# Editing a nanobody against CyaY

The target is the iron-sulfur cluster assembly protein CyaY from Gammaproteobacteria: MSLSNSQFHDLVDTTQINLEDIIDNSDVDIDIENSAGILTLTFENQHQLILSRQEPLKQLWLADRTGGFHFDYDSSQTAWYCAGTEQTLGQMLSDILLAHTQHNFDLSSL

The starting nanobody, numbered sequentially along its chain: QVQLQESGGGLVQAGGSLRLSCAASGNSFSIRHMGWYRQAPGKEREFVAAIYGEDITDYADSVKGRFTISRDNAKNTVYLQMNSLKPEDTAVYYCASLTTDYWGQGTQVTVSS

Modelled complex:
């Protein structure tokens, strides 16, 4: 059974809130903006990382100036999963945030 | 699938303007995250501008204030307005989908001094 529109948005909202909470509870200087369901992280060098949603495909999208990735929700793993990289959203975001900030974030809950 | 076609390149004198277009065929949602890149001979490809989601834009420092990316969802087209062009802007310009591996074939921009 695929996700309903409501279930999809609830999952994305929960994912975005959890990410915001983890970053807000850290001492790391990342500007966070959530507008119209799109989460934008702005780093010290002004580079941006965008977490957005694509309802018709039931996908969560992650993008920056180097490219983008899309994630499907995998209920067996209870995680957003990118088939192209064979990683979860949490695994990929941990690597991306480490590269930008030199800090390890535990994002396994995403 | 997405097919991308750039147009609008050409020869222009320094200080001039050009507008590049990137027409996408296929699914309209595919232009939601789009970017422009450029490559001069003997150099690595570099980021120029991106448009994400509804209206979030990003620019390389070297083009901020001179270049503007925009999108027309009705025409399934992304634009790059390039003003105050400099010889160092000379390159082949590519548009790309940021969520797939699809790239256009490129359009040459040559800025003479």
């Amino acid at each position: 059974m695929s996700l309903s529109n409501s279930q999809f948005h609830d999952l994305v909202d929960t994912t975005q809130i959890n990410l915001e909470d983890i970053i807000d509870n850290s001492d790391v200087d990342i500007d966070i903006e959530n507008s119209a369901g799109i989460l934008t992280l702005t780093f010290e060098n002004q580079h941006q990382l965008i977490l957005s949603r694509q309802e018709p495909l039931k996908q969560l999208w992650l993008a920056d100036r180097t490219g983008g990735f899309h994630f499907d929700y995998d209920s067996s793993q209870t995680a957003w999963y990118c088939a192209g990289t064979e990683q979860t959203l949490g695994q990929m975001l941990s690597d991306i945030l480490l590269a930008h900030t030199q800090h390890n974030f535990d994002l396994s809950s995403l | 699938q997405v097919q991308l076609q750039e147009s609008g390149g050409g020869l222009v004198q320094a200080g001039g303007s050009l507008r590049l277009s990137c027409a996408a065929s296929g699914n309209s949602f595919s232009i939601r995250h789009m970017g422009w890149y450029r490559q001069a001979p003997g150099k690595e490809r570099e980021f120029v501008a991106a448009i994400y989601g509804e209206d979030i834009t990003d620019y390389a420092d070297s083009v901020k204030g001179r270049f503007t990316i925009s999108r027309d969802n009705a025409k399934n087209t992304v634009y790059l307005q390039m003003n105050s062009l400099k010889p160092e802007d000379t390159a082949v310009y590519y548009c790309a989908s940021l969520t797939t591996d699809y790239w256009g074939q490129g359009t040459q921009v040559t800025v003479s001094s």

All structures and effects on binding here are computed predictions, not measurements.

## Design 1: F29→V + Y52→F

True or false: relative to the starting nanobody, F29→V + Y52→F is predicted to favor binding.

Prediction: False; it disfavors binding. The edits shrink a CDR1 side chain and remove a CDR2 hydroxyl. Neither sequence docks convincingly, so contacts cannot explain the difference. The starting sequence remains the parent, the best design so far.

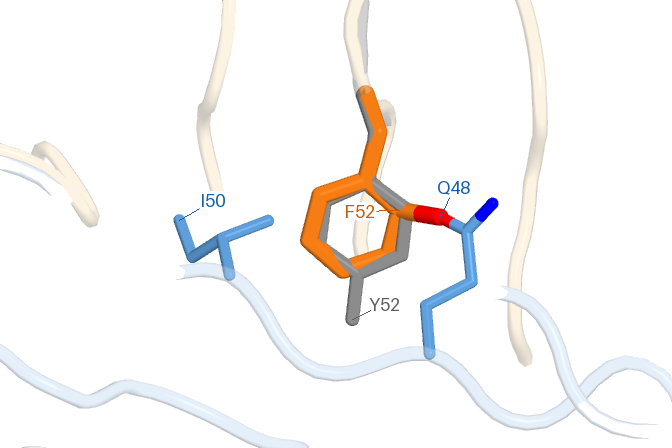
Y52→F near target Q48 and I50, with the old binder overlaid on the new pose (old side chain gray, new orange, target residues blue). These views use one predicted model apiece and draw its polar contacts as dashes; a bond that most other predictions lack is treated as absent in the text.

## Design 2: F29→S + R32→I

Determine whether predicted binding rises after F29→S + R32→I.

Prediction: Yes, it rises sharply. A defined binding mode appears, with CDR1's I32 against W61 on a target strand, while S29 makes no consistent contact. Isoleucine plausibly suits the indole ring better than charged arginine does, but neither edit is tested alone. Both carry forward.

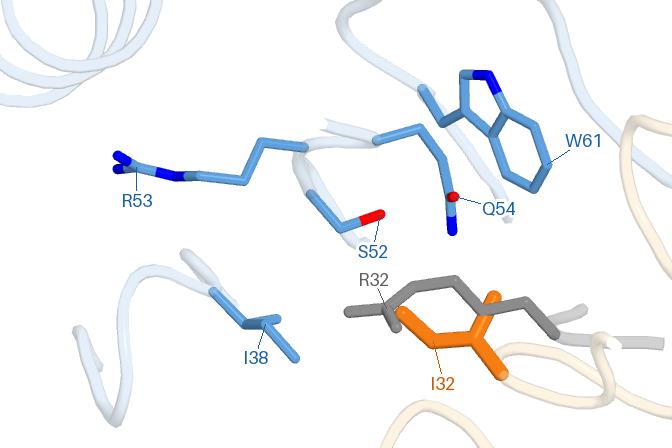
R32→I among target I38, S52, R53, Q54 and W61.

## Design 3: D58→T

Does D58→T impair predicted binding?

Prediction: Yes, severely. In the parent, CDR2's D58 forms a salt bridge with R65 in a target loop. Threonine has no charge to offer, and the nanobody no longer docks reliably, suggesting that the ion pair anchors it. D58 stays.

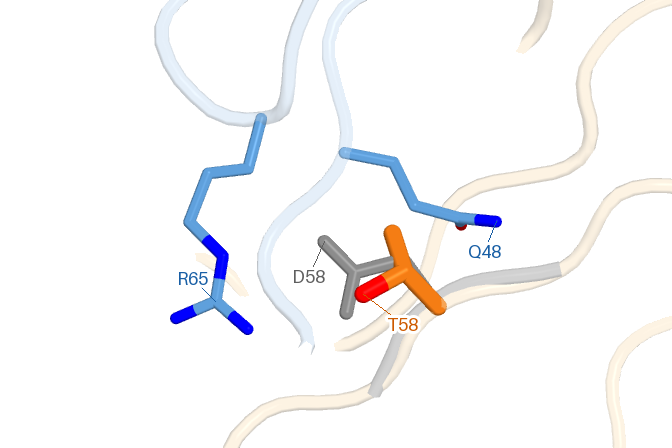
D58→T overlaid on the parent's pose, near target Q48 and R65.

## Design 4: D58→E

True or false: relative to the parent, D58→E should favor binding in the model.

Prediction: True. Glutamate keeps the salt bridge, rests against target R65 and hydrogen-bonds to the backbone of target Q48, probably thanks to its longer reach. Elsewhere, binder L98 meets target G67, while binder Y52 loses its hydrogen bond to target D64's backbone and binder T99 leaves target A63 and G68. E58 joins the parent.

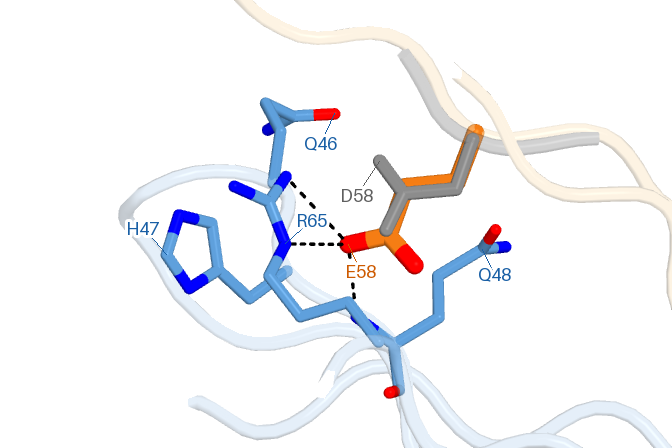
D58→E beside target Q46, H47, Q48 and R65.

## Design 5: H33→M + E58→N

Determine whether modelled binding rises after H33→M + E58→N.

Prediction: No, it falls steeply. The parent's H33, in CDR1, hydrogen-bonds to target S52 and touches A63. Methionine is poorly suited to that bond, and neutral asparagine cannot replace E58's salt bridge. Either loss could explain why docking becomes uncertain. Neither edit is kept.

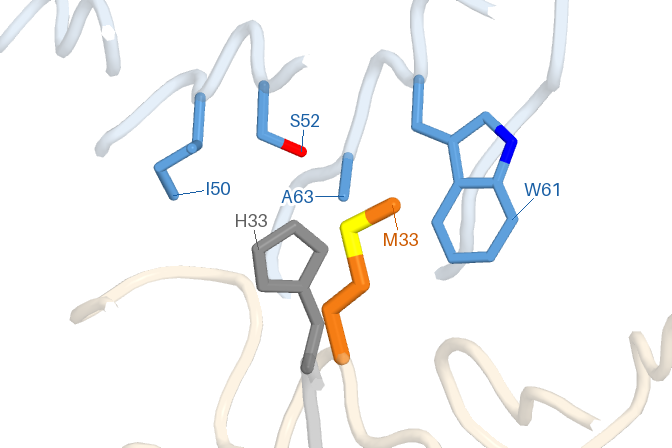
H33→M among target I50, S52, W61 and A63.

## Design 6: I56→G + L98→F

Is I56→G + L98→F expected to impair binding?

Prediction: Yes, greatly. Glycine removes the CDR2 side chain that lies against target I50. Phenylalanine adds bulk in CDR3, where L98 touches target G67 and forms a backbone-to-backbone hydrogen bond with G68. No dependable pose remains, and this pair cannot show which edit is responsible. The parent stands.

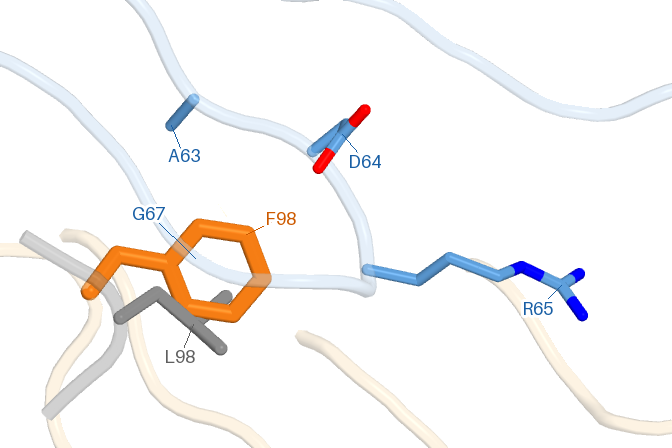
L98→F overlaid on the parent's pose, near target A63, D64, R65 and G67.

## Design 7: T99→M

True or false: T99→M is predicted to favor binding over the parent.

Prediction: True. CDR3's T99 touches target W61 and H70, and its backbone hydrogen-bonds to H70. Methionine preserves all of this and also reaches target G68 and F69. Its long, flexible, nonpolar side chain seems to cover this strand surface more fully. M99 carries forward.

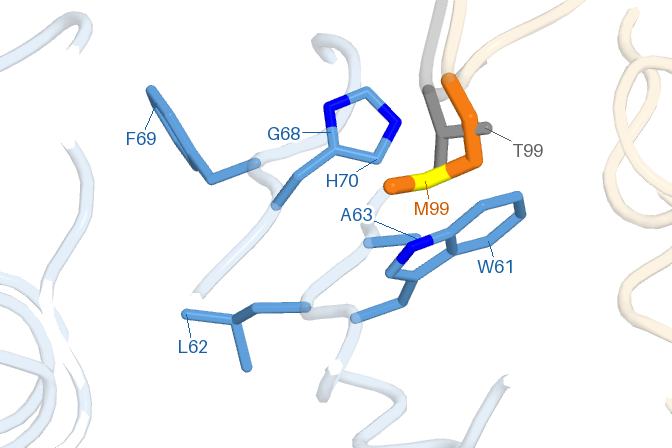
T99→M beside target W61, L62, A63, G68, F69 and H70.

## Design 8: S29→T + M99→W

Determine whether computed binding rises after S29→T + M99→W.

Prediction: No, it drops substantially. Tryptophan still touches target W61 and H70 but loses G68, F69 and the backbone hydrogen bond to H70. S29 grazes target Q54 and W61, and T29 grazes only W61. Binder I56 gains contact with target I50. A poor fit of the rigid indole is plausible, though the edits are not separated. Both are dropped.

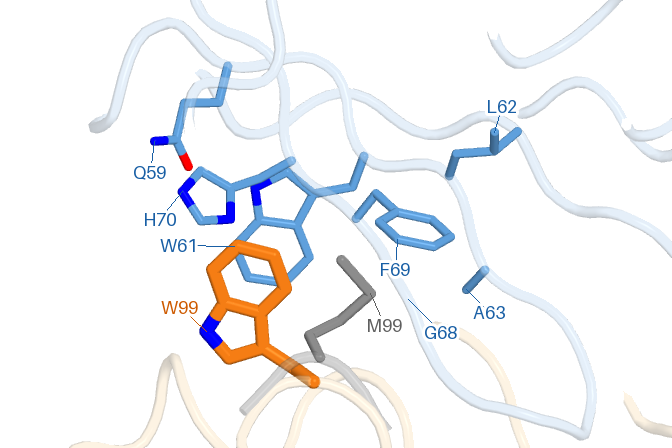
M99→W near target Q59, W61, L62, A63, G68, F69 and H70.

## Design 9: E58→L

Does E58→L impair binding in the model?

Prediction: Yes, badly. The parent's E58 lies against target Q48 and R65, hydrogen-bonding to the former's backbone and pairing with the latter's charge. Leucine can make neither polar interaction, and the docking becomes unreliable. Nonpolar bulk appears to be no substitute, so E58 stays.

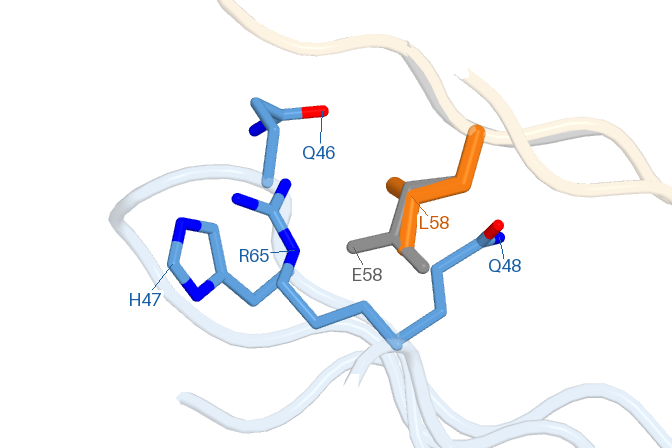
E58→L overlaid on the parent's pose, near target Q46, H47, Q48 and R65.

## Design 10: S29→A + E58→Y

True or false: compared with the parent, S29→A + E58→Y is expected to favor binding.

Prediction: False; it strongly disfavors binding. The model finds no convincing placement. Alanine alters a residue that only brushes the target, whereas tyrosine removes the charge facing target R65. The latter is the likelier cause, although it is not isolated. The parent is unchanged.

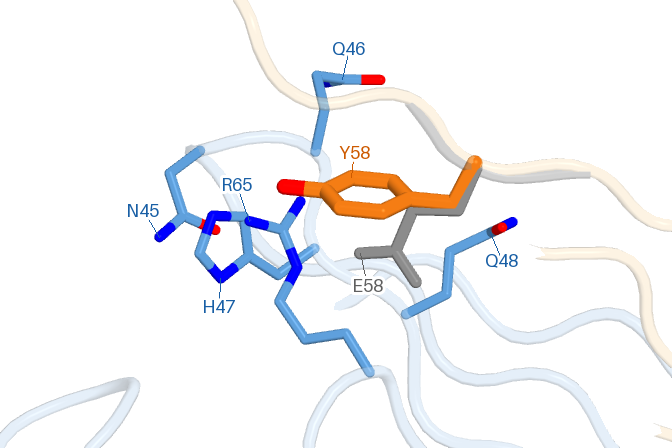
E58→Y overlaid on the parent's pose, near target N45, Q46, H47, Q48 and R65.

## Design 11: E58→W

Determine whether predicted binding rises after E58→W.

Prediction: No, it falls a long way. An indole can in principle stack against arginine, but no settled pose emerges to replace glutamate's hold on target R65 and Q48. Like threonine and leucine, tryptophan lacks the negative charge this site seems to need. E58 is retained.

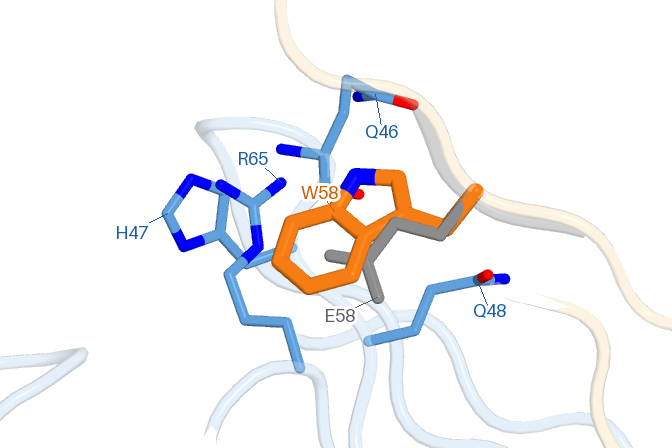
E58→W overlaid on the parent's pose, near target Q46, H47, Q48 and R65.

## Design 12: E58→L + L98→I

Does E58→L + L98→I impair modelled binding?

Prediction: Yes, severely. The salt bridge to target R65 is removed, the side chain beside target G67 is reshaped, and docking is again uncertain. Because E58→L does this by itself, the result says little about I98. The pair is discarded.

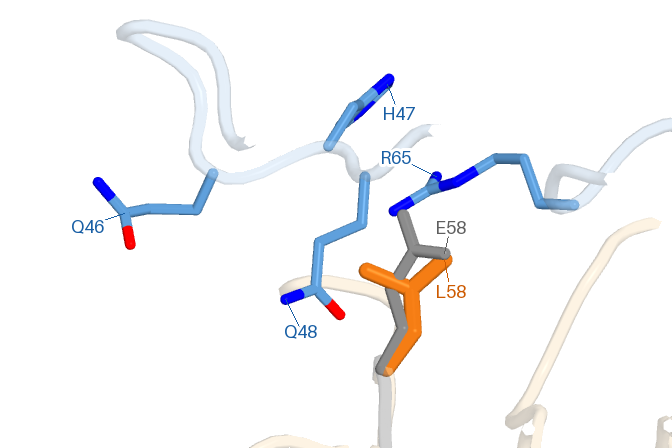
E58→L overlaid on the parent's pose, with target Q46, H47, Q48 and R65.

## Design 13: L98→F

True or false: relative to the parent, L98→F alone should favor computed binding.

Prediction: False; it markedly disfavors binding. Phenylalanine keeps both the contact with target G67 and the backbone hydrogen bond with G68, so the contacts do not explain the decline. A broad ring may sit less comfortably here than an aliphatic side chain. L98 remains.

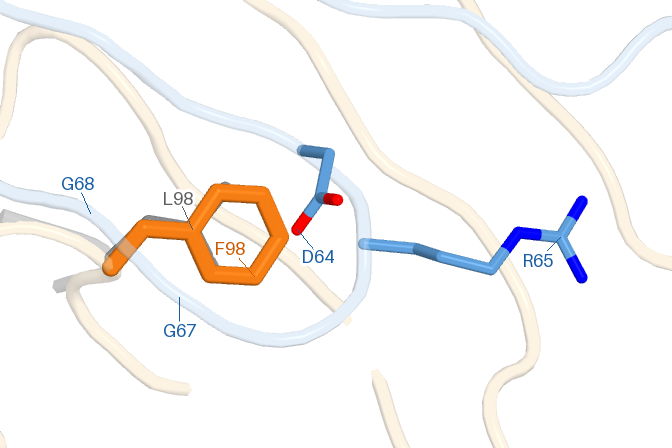
L98→F beside target D64, R65, G67 and G68.

## Design 14: G53→S + L98→I

Determine whether binding is expected to rise after G53→S + L98→I.

Prediction: Yes, it rises. CDR2's G53 has no regular target partner, whereas serine brushes target I38 and S52. I98 still touches target G67 but lacks the backbone hydrogen bond with G68. Binder S29 now rests on target W61 and binder E54 on target I38, while binder Y52 leaves target A63. The gain may reflect this resettling, and neither edit can be credited alone. Both carry forward.

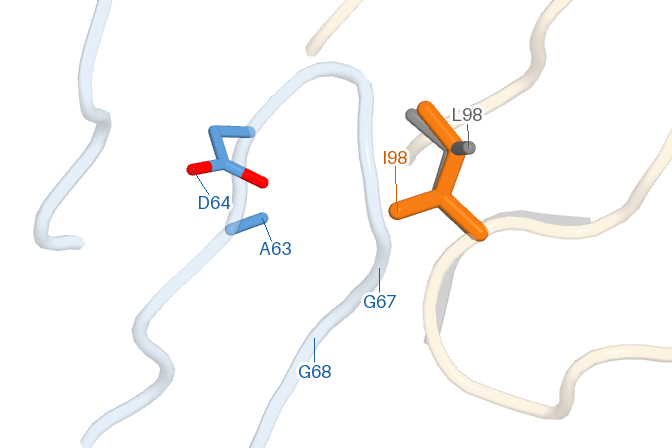
L98→I beside target A63, D64, G67 and G68.

## Design 15: Y52→L

Is Y52→L predicted to impair binding?

Prediction: Yes, drastically. The parent's Y52 lies against target I50 and D64 and hydrogen-bonds to the backbone of R65. With leucine, the nanobody has no well-defined placement. Tyrosine's combination of a flat ring and a polar tip probably matters, and Y52 is kept.

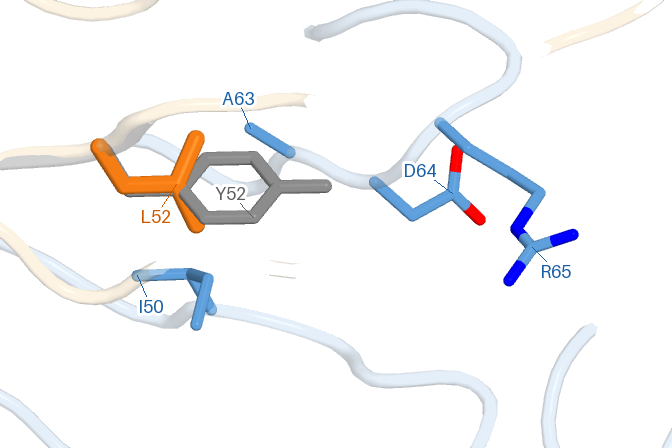
Y52→L overlaid on the parent's pose, near target I50, A63, D64 and R65.

## Design 16: M99→T

True or false: compared with the parent, M99→T is modelled to favor binding.

Prediction: False; it heavily disfavors binding. Threonine keeps target W61, G68 and H70 and adds a hydrogen bond to H70, but no longer reaches F69. Binder S29 also leaves target W61. New contacts from binder Y52, I56 and E58 to target A63, I50 and R65, respectively, do not compensate. As in design 7, methionine's reach appears valuable, and it stays.

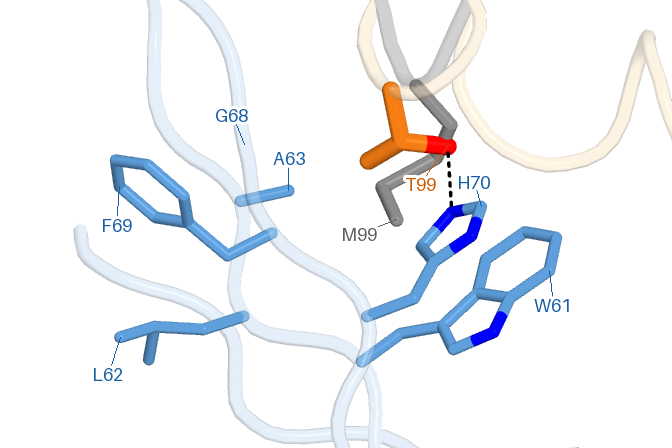
M99→T beside target W61, L62, A63, G68, F69 and H70.

## Design 17: E58→Y + I98→H

Determine whether modelled binding rises after E58→Y + I98→H.

Prediction: No, it falls sharply. Tyrosine gives up the salt bridge to target R65, and histidine puts a polar ring where isoleucine touches target G67. Docking becomes unreliable, as with every uncharged replacement at position 58, so histidine's own effect is unclear. Neither edit is adopted.

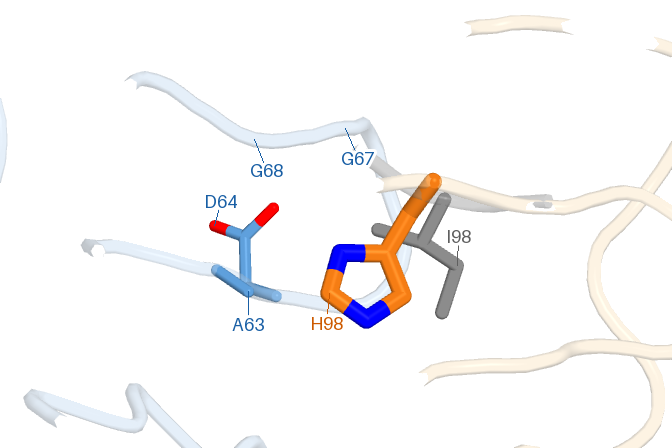
I98→H overlaid on the parent's pose, near target A63, D64, G67 and G68.

## Design 18: I98→W

Does I98→W impair computed binding?

Prediction: Yes, greatly. Tryptophan extends the contact from target G67 to G68. Binder S53 gains a hydrogen bond to target S52, and binder Y52 and E58 gain packing against target A63 and R65, respectively, while binder S29 loses target W61. These mostly added contacts do not explain the decline, but together with L98→F the result suggests that large rings fit poorly here. I98 stays.

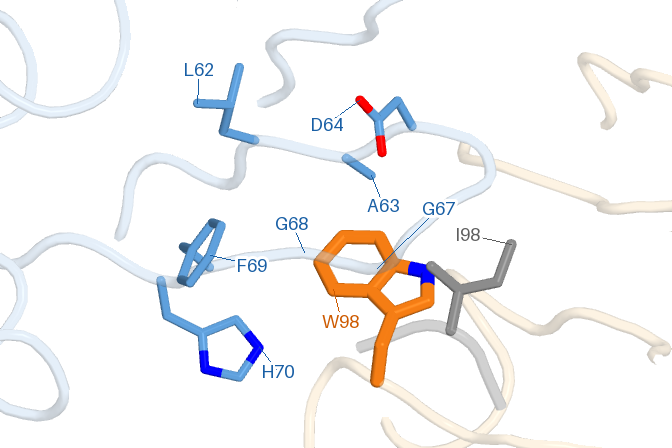
I98→W near target L62, A63, D64, G67, G68, F69 and H70.

## What CyaY asks of a binder

The best overall is design 14, with F29→S, R32→I, G53→S, D58→E, L98→I and T99→M. It has a confidently modelled interface and is predicted to bind far better than the starting nanobody.

Its sequence is: QVQLQESGGGLVQAGGSLRLSCAASGNSSSIIHMGWYRQAPGKEREFVAAIYSEDITEYADSVKGRFTISRDNAKNTVYLQMNSLKPEDTAVYYCASIMTDYWGQGTQVTVSS

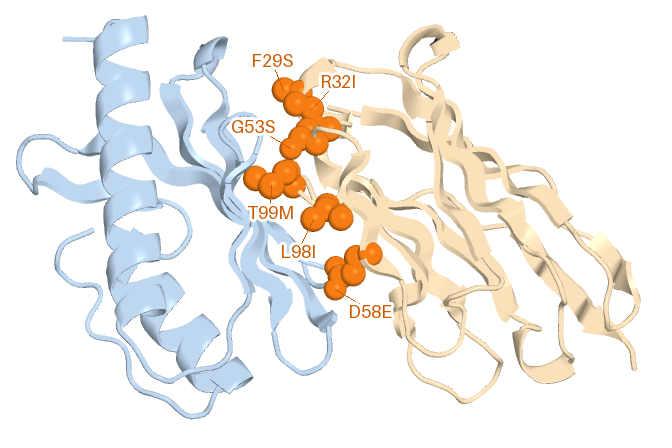
The final complex, with the target pale blue, the binder pale orange and side chains that differ from the start shown as orange spheres.

Around target R65, the predictions favor an acid at binder position 58, preferably glutamate, which also reaches target Q48. They favor tyrosine over leucine at binder position 52, against target I50 and D64 and bonded to R65's backbone. The binder's framework contributes too, with Y37 hydrogen-bonding to that backbone and F47 resting against R65.

On the target's strands, they favor flexible methionine at binder position 99, spanning target W61, G68, F69 and H70, and an aliphatic isoleucine or leucine at position 98, against target G67. Binder S29 and I32 cover target W61, binder H33 meets target A63, and binder E54 meets target I38, although their individual contributions are not established.

The predictions argue against removing the charge at binder position 58, placing large aromatic rings at 98, and shortening 99 to threonine. Tryptophan at 99 is also suspect, though it is tried only alongside another edit.